# Substitutions in an antibody Fv directed at a DUF3601 domain-containing protein

The site on this DUF3601 domain-containing protein posed a mixed chemical problem: acidic and basic side chains lay among aromatic rings and exposed loop backbone. A binder covering such a surface displaces water from polar groups and must offer them other partners.

Target sequence: MQQNNFNDIRIDTGKKIKKIFGNKIRGIEYYDVVEEAGHWSFKIGFFAYDYFYVVFTYELDIIGFSIEVGNGRLISVMNTHNCYSNTDMEAYIRRIVEELELRIPDKYLQTRGWL

Starting Fv: VH: EVQLQQSGAELVRAGSSVKMSCKASGYTFTDYAMNWVKQRPGQGLEWIGYIYPGLGITKYNEKFKGKTTLTVDKSSSTAYMQLRSLTSEDSAVYFCARPLDTEMLYTLAYWGQGTTLTVSS VL: DISMTQGTSSLSARLGDRVTISCRASQDVYDSLNWYQQKPDGTVSLLIYYGPSLQSGVPSRFSGSGSGTDYSLTISTLEQEDIATYFCQQHVNRPVTFGGGTKLEIK

Computed backbone of the complex, before any changes:
């Protein structure tokens, strides 16, 4: 992997999310960015399948995808502990696509042309 | 063609609430975020928040989270912004604005004409 | 929050002049920067988005340039209808923020 910095990680991850989800997502945004000594974190939010608001969290190399539910609480899409530095991000995001689709009725996906 | 028609000017007393509207036409209302932007006299533009009508999900600038409530009526393709506990600092022009396409949230290609709010003591 | 600074709040130029309006961000915005025009009647229009991209219907005399923290809007040949206030906006991070505006007048 080429030399990465924190901001490259953030922007590159957003691009991979857009690429892999394709037309299944709308509205990608970045927030809660912290760039202080010894503390590096950010979130990426997006609307998936017109069904979920999904949040990618990066904090000090630890990563995860969650669904935002009522009152802004986050529920993990996969109960795994991944590090950005050790993760094939494209493969990981494809797994997230599969996991999200398992939580959506097949008829809904078929009607929208996503199955 | 995309049009955003905002409600008329408001003159209200401090301490009260106001609700203004933004009626959308010429596109599928539920597919695009609707943003709201504040402009105080002689001041720049300040992002308030958006509502995504398809899911009813709102995201706010923290500065406005206790001040504002964004809602929609999907049947009339109308977005609403309510401001509460009004003070003179709320006197401003308020715009609704829609992104260029469904993939964007903040590249505001279409703007309403603005609603002027004047808060009197 | 990312602050956006337009170093000049007011600018006067002659018809036909090349005009450049600057915008500086408090941190790298990775070309997630837009320019808006607000006419004297209050009408707001998108001019330039994602750095140098020109919005449909905007005259080719408008261009955007820059990278990192420093961006510019250029009007190659100033025309009467370009009397307006110009705002930059970053959208790399929520909350999205605007510059304070540069009011352009013709002498």
């Amino acid at each position: 992997m080429q030399q990465n910095n924190f901001n490259d990680i953030r922007i590159d991850t957003g691009k991979k999310i857009k690429k892999i989800f394709g037309n299944k997502i709308r509205g990608i945004e970045y927030y809660d960015v912290v760039e202080e000594a010894g503390h590096w974190s950010f979130k990426i939010g997006f609307f998936a399948y017109d069904y979920f608001y999904v949040v990618f969290t990066y904090e000090l190399d630890i990563i995860g995808f969650s669904i935002e539910v009522g009152n802004g609480r986050l529920i993990s899409v996969m109960n795994t502990h991944n590090c950005y530095s050790n993760t094939d991000m494209e493969a990981y995001i494809r797994r997230i696509v599969e996991e999200l689709e398992l939580r959506i009725p097949d008829k809904y996906l078929q009607t929208r042309g996503w199955l | 063609e995309v049009q955003l028609q905002q409600s008329g000017a408001e003159l209200v007393r401090a301490g009260s609430s106001v609700k203004m509207s933004c009626k959308a036409s010429g596109y599928t209302f539920t597919d695009y975020a609707m943003n709201w932007v504040k402009q105080r006299p002689g001041q720049g533009l300040e992002w308030i928040g958006y509502i995504y009508p398809g899911l009813g999900i709102t995201k706010y600038n923290e500065k406005f989270k206790g001040k504002t409530t964004l809602t929609v009526d999907k049947s009339s393709s109308t977005a609403y912004m309510q401001l509460r506990s009004l003070t003179s600092e709320d006197s401003a022009v308020y715009f609704c604005a829609r992104p260029l396409d469904t993939e964007m949230l903040y590249t505001l290609a279409y703007w309403g004409q603005g609603t002027t709010l004047t808060v009197s003591s | 929050d990312i602050s956006m600074t337009q170093g000049t709040s007011s600018l006067s130029a002659r018809l036909g002049d090349r005009v450049t309006i600057s915008c500086r961000a408090s941190q790298d915005v990775y070309d997630s920067l837009n320019w808006y025009q607000q006419k004297p009647d209050g009408t707001v229009s998108l001019l330039i988005y994602y750095g140098p991209s020109l919005q449909s219907g905007v005259p080719s005399r408008f261009s955007g340039s820059g990278s990192g923290t420093d961006y510019s809007l250029t009007i190659s040949t100033l025309e009467q209808e370009d009397i307006a206030t110009y705002f930059c906006q970053q959208h790399v991070n929520r909350p999205v923020t605007f510059g304070g505006g540069t009011k352009l007048e013709i002498k």

All structures and binding effects were computed, not measured. Binder residues carry the prefix H: (heavy chain) or L: (light chain), and target residues have none. Numbering is sequential along each chain and follows no antibody scheme. Each mutant was compared with its parent, the best design up to that point.

## 1. H:K59V

H:K59V sharply reduced predicted binding. In CDR-H2, the lysine had rested against Y53 and formed a salt bridge with E68, whereas valine made no lasting contact. The short, neutral side chain probably lacked both the reach and the charge for this position.

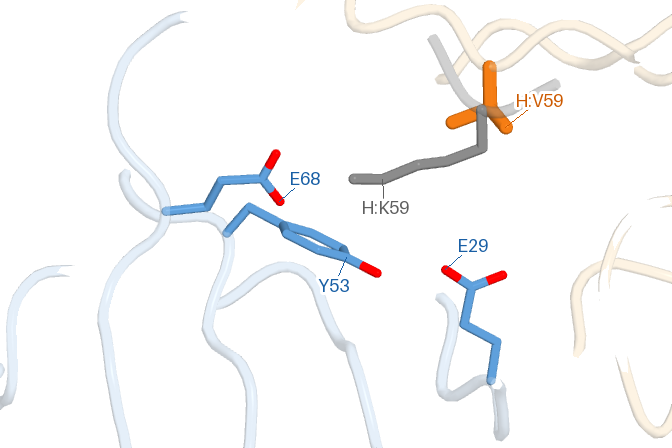
H:K59V near target E29, Y53 and E68, with the old side chain gray, the new one orange and target residues blue. Here and below, any dashes link polar atoms that lie close in one sampled model; a bond that most other predictions lack is treated as absent in the text.

## 2. H:Y50S + H:K59L + L:N93Y

Predicted affinity decreased greatly with H:Y50S + H:K59L + L:N93Y. In the parent, H:Y50 contacted E29 and F47, H:K59 engaged Y53 and E68, and L:N93 met R10 and V33. The mutant could not be placed reliably on the target, so its contacts were unknown. Removing the lysine plausibly contributed, but was not isolated.

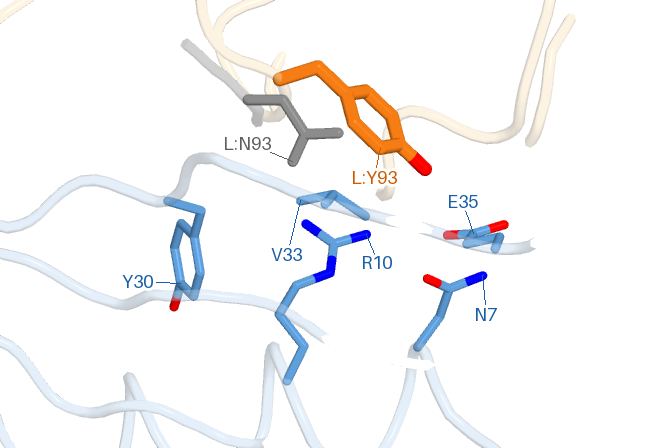
L:N93Y, overlaid on the parent's pose, near target N7, R10, V33 and E35.

## 3. H:E103D

H:E103D improved predicted binding, and this mutant became the parent. The CDR-H3 glutamate had made a backbone hydrogen bond with G27; aspartate instead formed a salt bridge with K18. Because the charge was conserved, the gain probably reflected better placement of the carboxylate.

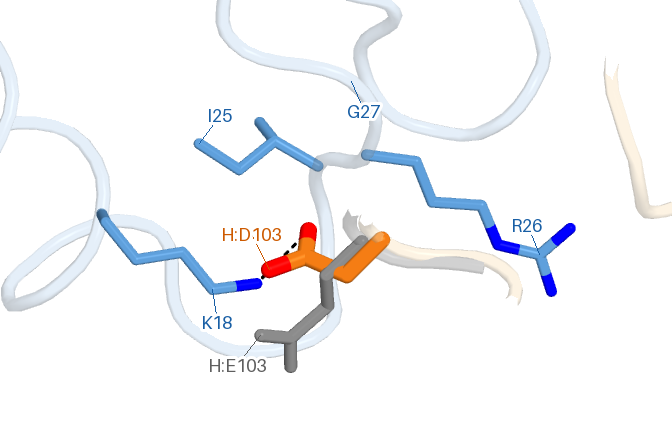
H:E103D beside target K18, I25, R26 and G27.

## 4. H:T102S

Predicted binding was essentially unchanged by H:T102S, which was not kept. Both residues lay against R26, suggesting that the threonine methyl group added little.

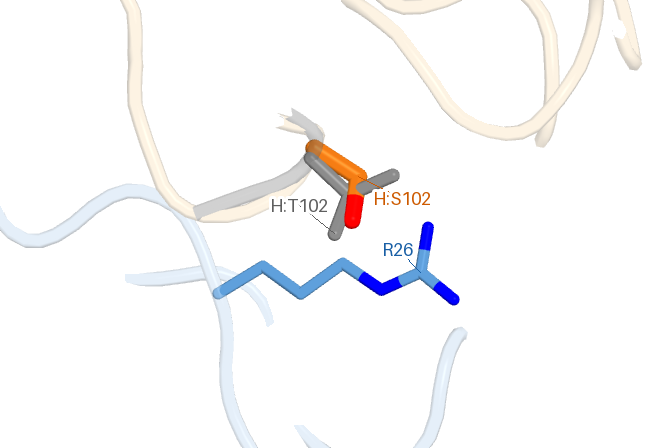
H:T102S beside target R26.

## 5. H:D31E + H:K59N + H:Y106N

With H:D31E + H:K59N + H:Y106N, predicted affinity decreased. In CDR-H1, glutamate preserved the salt bridge to R26. Both asparagines, however, only grazed E29, giving up the contacts of H:K59 with Y53 and E68 and the hydrogen bond from H:Y106 to E29. These losses were the likelier cause, though their shares could not be separated.

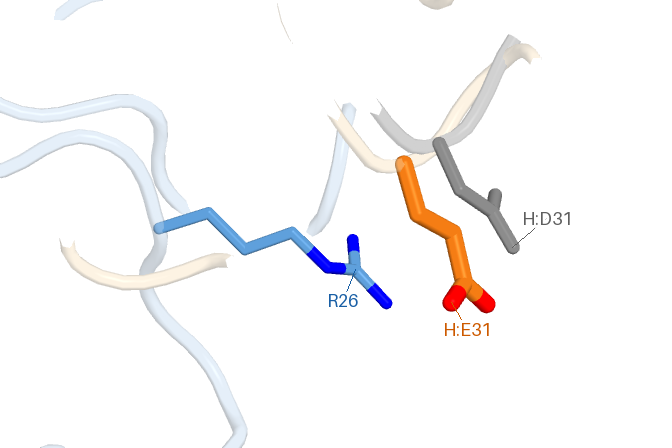
H:D31E beside target R26.

## 6. L:R94L

L:R94L caused a large decrease in predicted affinity. This CDR-L3 arginine had formed a salt bridge with E29, lain against Y31 and made a backbone hydrogen bond with target Y30. No reliable pose emerged for the mutant, but leucine could not have supplied the charge pairing.

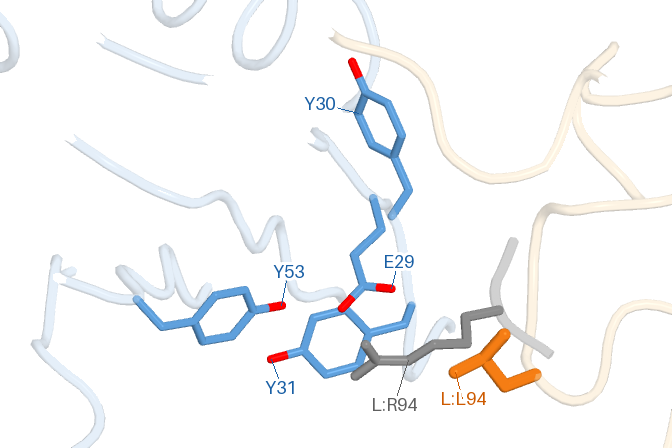
L:R94L with target E29, Y30, Y31 and Y53.

## 7. H:D31W + H:L55I + H:D103E

H:D31W + H:L55I + H:D103E left predicted binding about the same, and the parent was retained. Tryptophan leaned on R26 without the former salt bridge, while isoleucine preserved the contacts with F47, D50 and Y51. H:E103 lost the K18 salt bridge, but backbone hydrogen bonds appeared between it and I28 and between H:T102 and G27. Gains may have offset losses, so no single substitution was shown to be neutral.

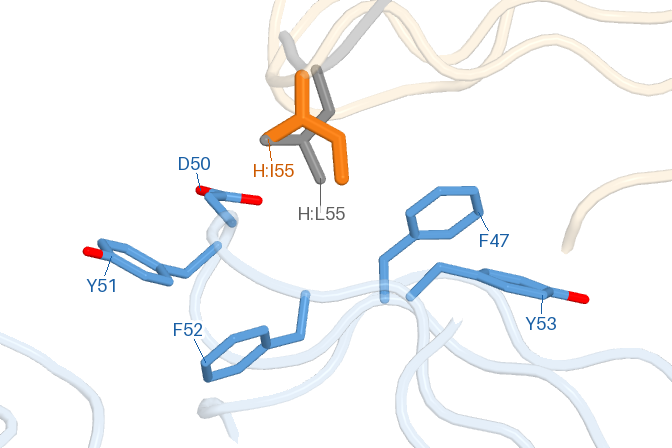
H:L55I among target F47, D50, Y51, F52 and Y53.

## 8. H:Y52L

Predicted binding was reduced by H:Y52L. Leucine still touched F47 but lost the tyrosine's hydrogen bonds to R26 and D50, and the salt bridge between H:D31 and R26 also disappeared. Hydrophobic contact alone appeared insufficient at this CDR-H2 position.

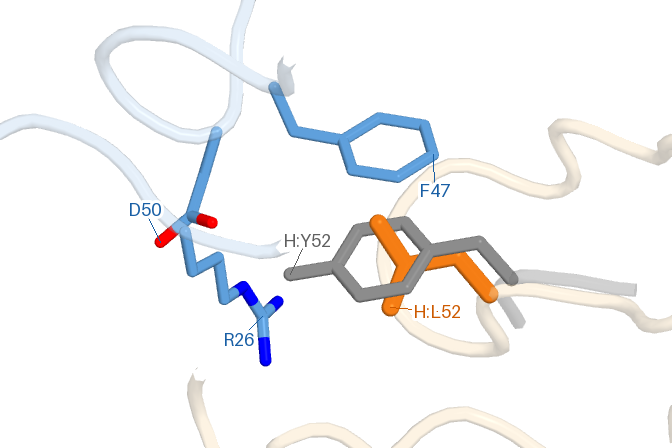
H:Y52L near target R26, F47 and D50.

## 9. H:G54P + H:T102S + H:M104S

Predicted affinity increased with H:G54P + H:T102S + H:M104S, and all three were carried forward. Proline settled against D50, where glycine had made no stable contact, and may have stiffened CDR-H2. In CDR-H3, H:S102 stayed against R26 and added a backbone hydrogen bond with G27, while H:S104 brushed G27 and I28 in place of an unengaged methionine.

Between them, H:D103 gained packing against K18 and I28 and a backbone hydrogen bond with I28. A closer fit to this target loop may have outweighed the hydrogen bonds to R26 lost by H:D31 and H:Y52. No substitution could be credited individually, and H:T102S alone had been neutral.

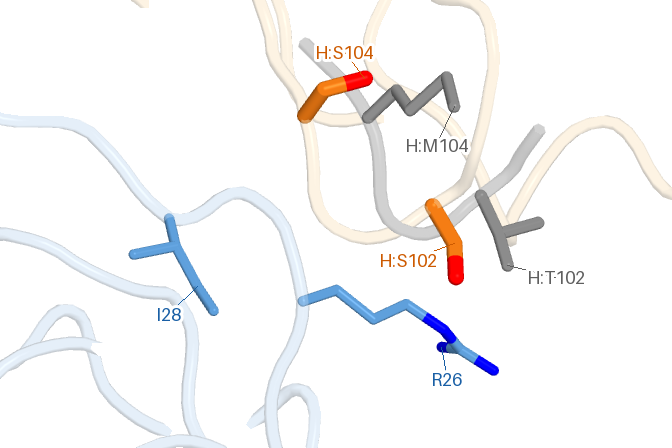
H:T102S + H:M104S near target R26 and I28.

## 10. H:Y50V + H:I57M + L:Y30Q

H:Y50V + H:I57M + L:Y30Q reduced predicted binding. H:V50 lost the hydrogen bond to E29 and the contact with F47, whereas H:M57 kept its contact with F47 and also reached Y53. In CDR-L1, glutamine hydrogen-bonded to N7, replacing a tyrosine that had covered N7 and R10 and bonded to E35. Removal of either aromatic ring could have accounted for the decrease.

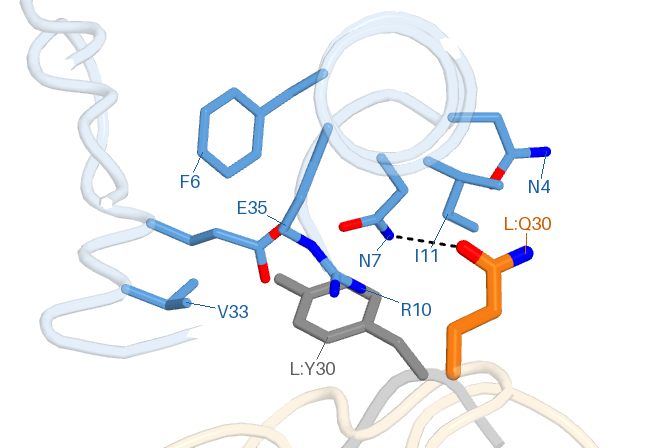
L:Y30Q near target N7, R10, I11 and E35.

## 11. L:R94T

Predicted affinity decreased steeply with L:R94T. Threonine scarcely reached E29, losing both that salt bridge and the packing against Y31. H:K59 paired with E29 instead and left Y53 and E68, while H:Y50 lost its hydrogen bond to E29. The arginine therefore seemed to organize the neighboring contacts as well as make its own.

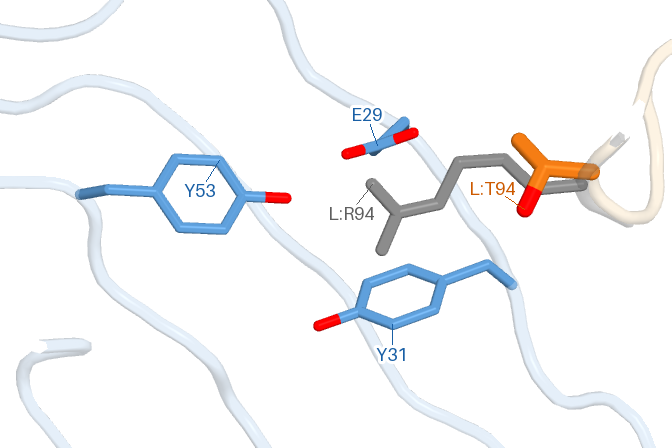
L:R94T near target E29, Y31 and Y53.

## 12. H:Y50F

After H:Y50F, predicted binding was effectively unchanged, and the parent was kept. Phenylalanine remained against F47 but could not hydrogen-bond to E29. The hydroxyl thus appeared dispensable, perhaps because H:Y106 and L:R94 still engaged that carboxylate.

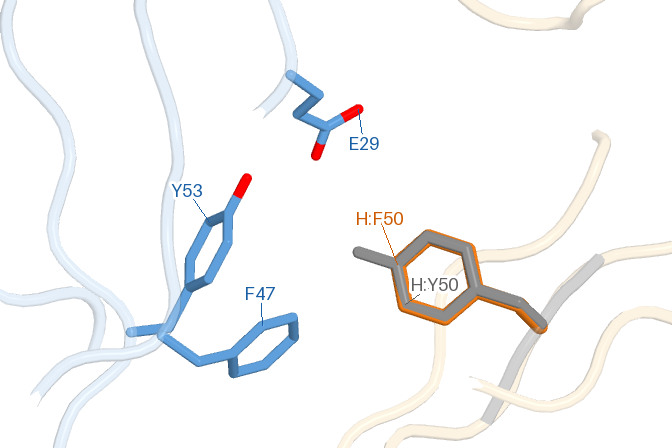
H:Y50F near target E29, F47 and Y53.

## 13. H:S102E + L:G51A + L:V92F

H:S102E + L:G51A + L:V92F made no appreciable difference to predicted affinity and was not adopted. Glutamate added a salt bridge with R26, and L:A51, like the glycine, had no stable target contact. Phenylalanine turned the valine's glancing contacts with R10 and V33 into packing, but L:Y30 lost its own contact with R10. The contacts did not fully explain the absence of a gain.

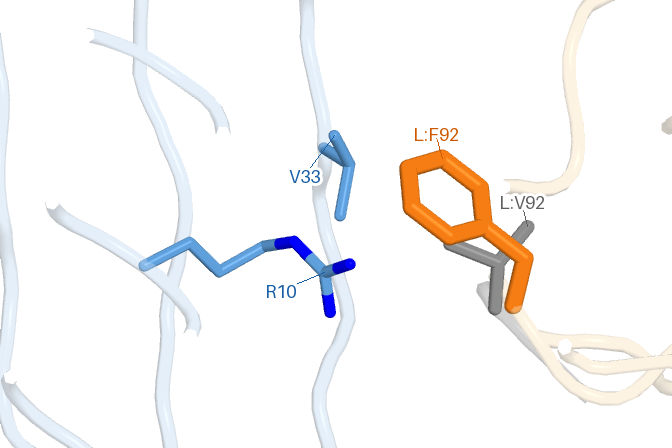
L:V92F beside target R10 and V33.

## 14. H:D103S + L:N93G + L:R94K

Predicted binding was strongly reduced by H:D103S + L:N93G + L:R94K. Serine replaced the K18 salt bridge with a hydrogen bond, and glycine lost the asparagine's hydrogen bonds to the backbone of D32 and V33. Lysine kept the E29 salt bridge and Y31 contact, yet H:Y50 lost its bond to E29 and H:K59 its packing against Y53, as with L:R94T. Any of the three substitutions could have contributed.

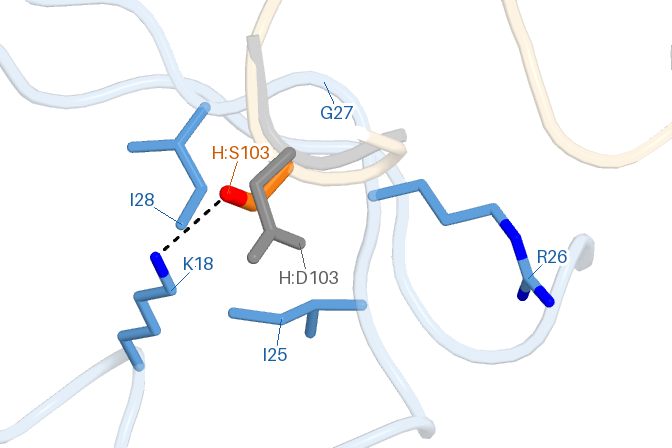
H:D103S beside target K18, I25, R26, G27 and I28.

## 15. H:Y52R + H:P54K + H:S102T

H:Y52R + H:P54K + H:S102T decreased predicted affinity. Arginine stayed against F47 but lost the hydrogen bond to D50, and threonine lost the backbone bond with G27. Lysine gained a salt bridge with D50 but also approached the positively charged R112. Repulsion and the lost bonds may together have outweighed the new ion pair.

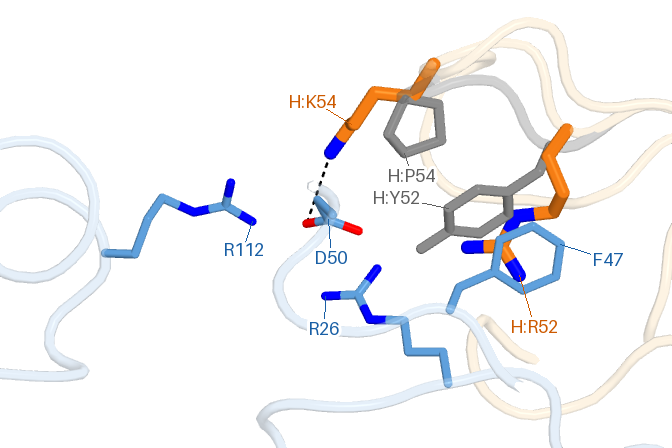
H:Y52R + H:P54K near target R26, F47, D50 and R112.

## The final design and what the predictions favored

Mutant 9 was the best design overall. It carried H:G54P + H:T102S + H:E103D + H:M104S relative to the start, with much higher predicted affinity and a confidently modelled interface.

Final Fv: VH: EVQLQQSGAELVRAGSSVKMSCKASGYTFTDYAMNWVKQRPGQGLEWIGYIYPPLGITKYNEKFKGKTTLTVDKSSSTAYMQLRSLTSEDSAVYFCARPLDSDSLYTLAYWGQGTTLTVSS VL: DISMTQGTSSLSARLGDRVTISCRASQDVYDSLNWYQQKPDGTVSLLIYYGPSLQSGVPSRFSGSGSGTDYSLTISTLEQEDIATYFCQQHVNRPVTFGGGTKLEIK

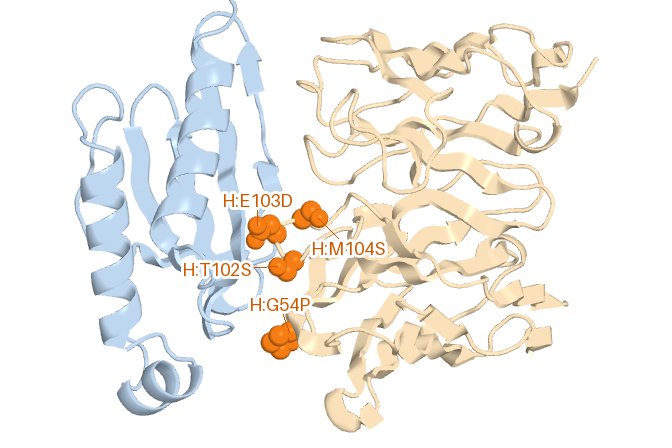
The final complex, with the target pale blue, the binder pale orange and side chains that differ from the start as orange spheres.

The predictions most clearly favored long, positively charged side chains at two positions: L:R94 against E29 and Y31, and H:K59 against E68 and Y53. Around F47, they favored tyrosine at H:52, which also bonded to D50, and accepted either tyrosine or phenylalanine at H:50, with hydrophobic H:55 and H:57 alongside. Aspartate at H:103 suited K18, and proline at H:54 with serines at H:102 and H:104 was favored as a set. H:Y106, L:Y30 and L:N93 seemed worth preserving, although they were changed only in combinations.

Extra salt bridges to R26 or D50 brought no net predicted gain in the mutants that carried them. The substitutions to avoid were leucine at H:52 and, above all, shorter neutral residues at H:59 or L:94.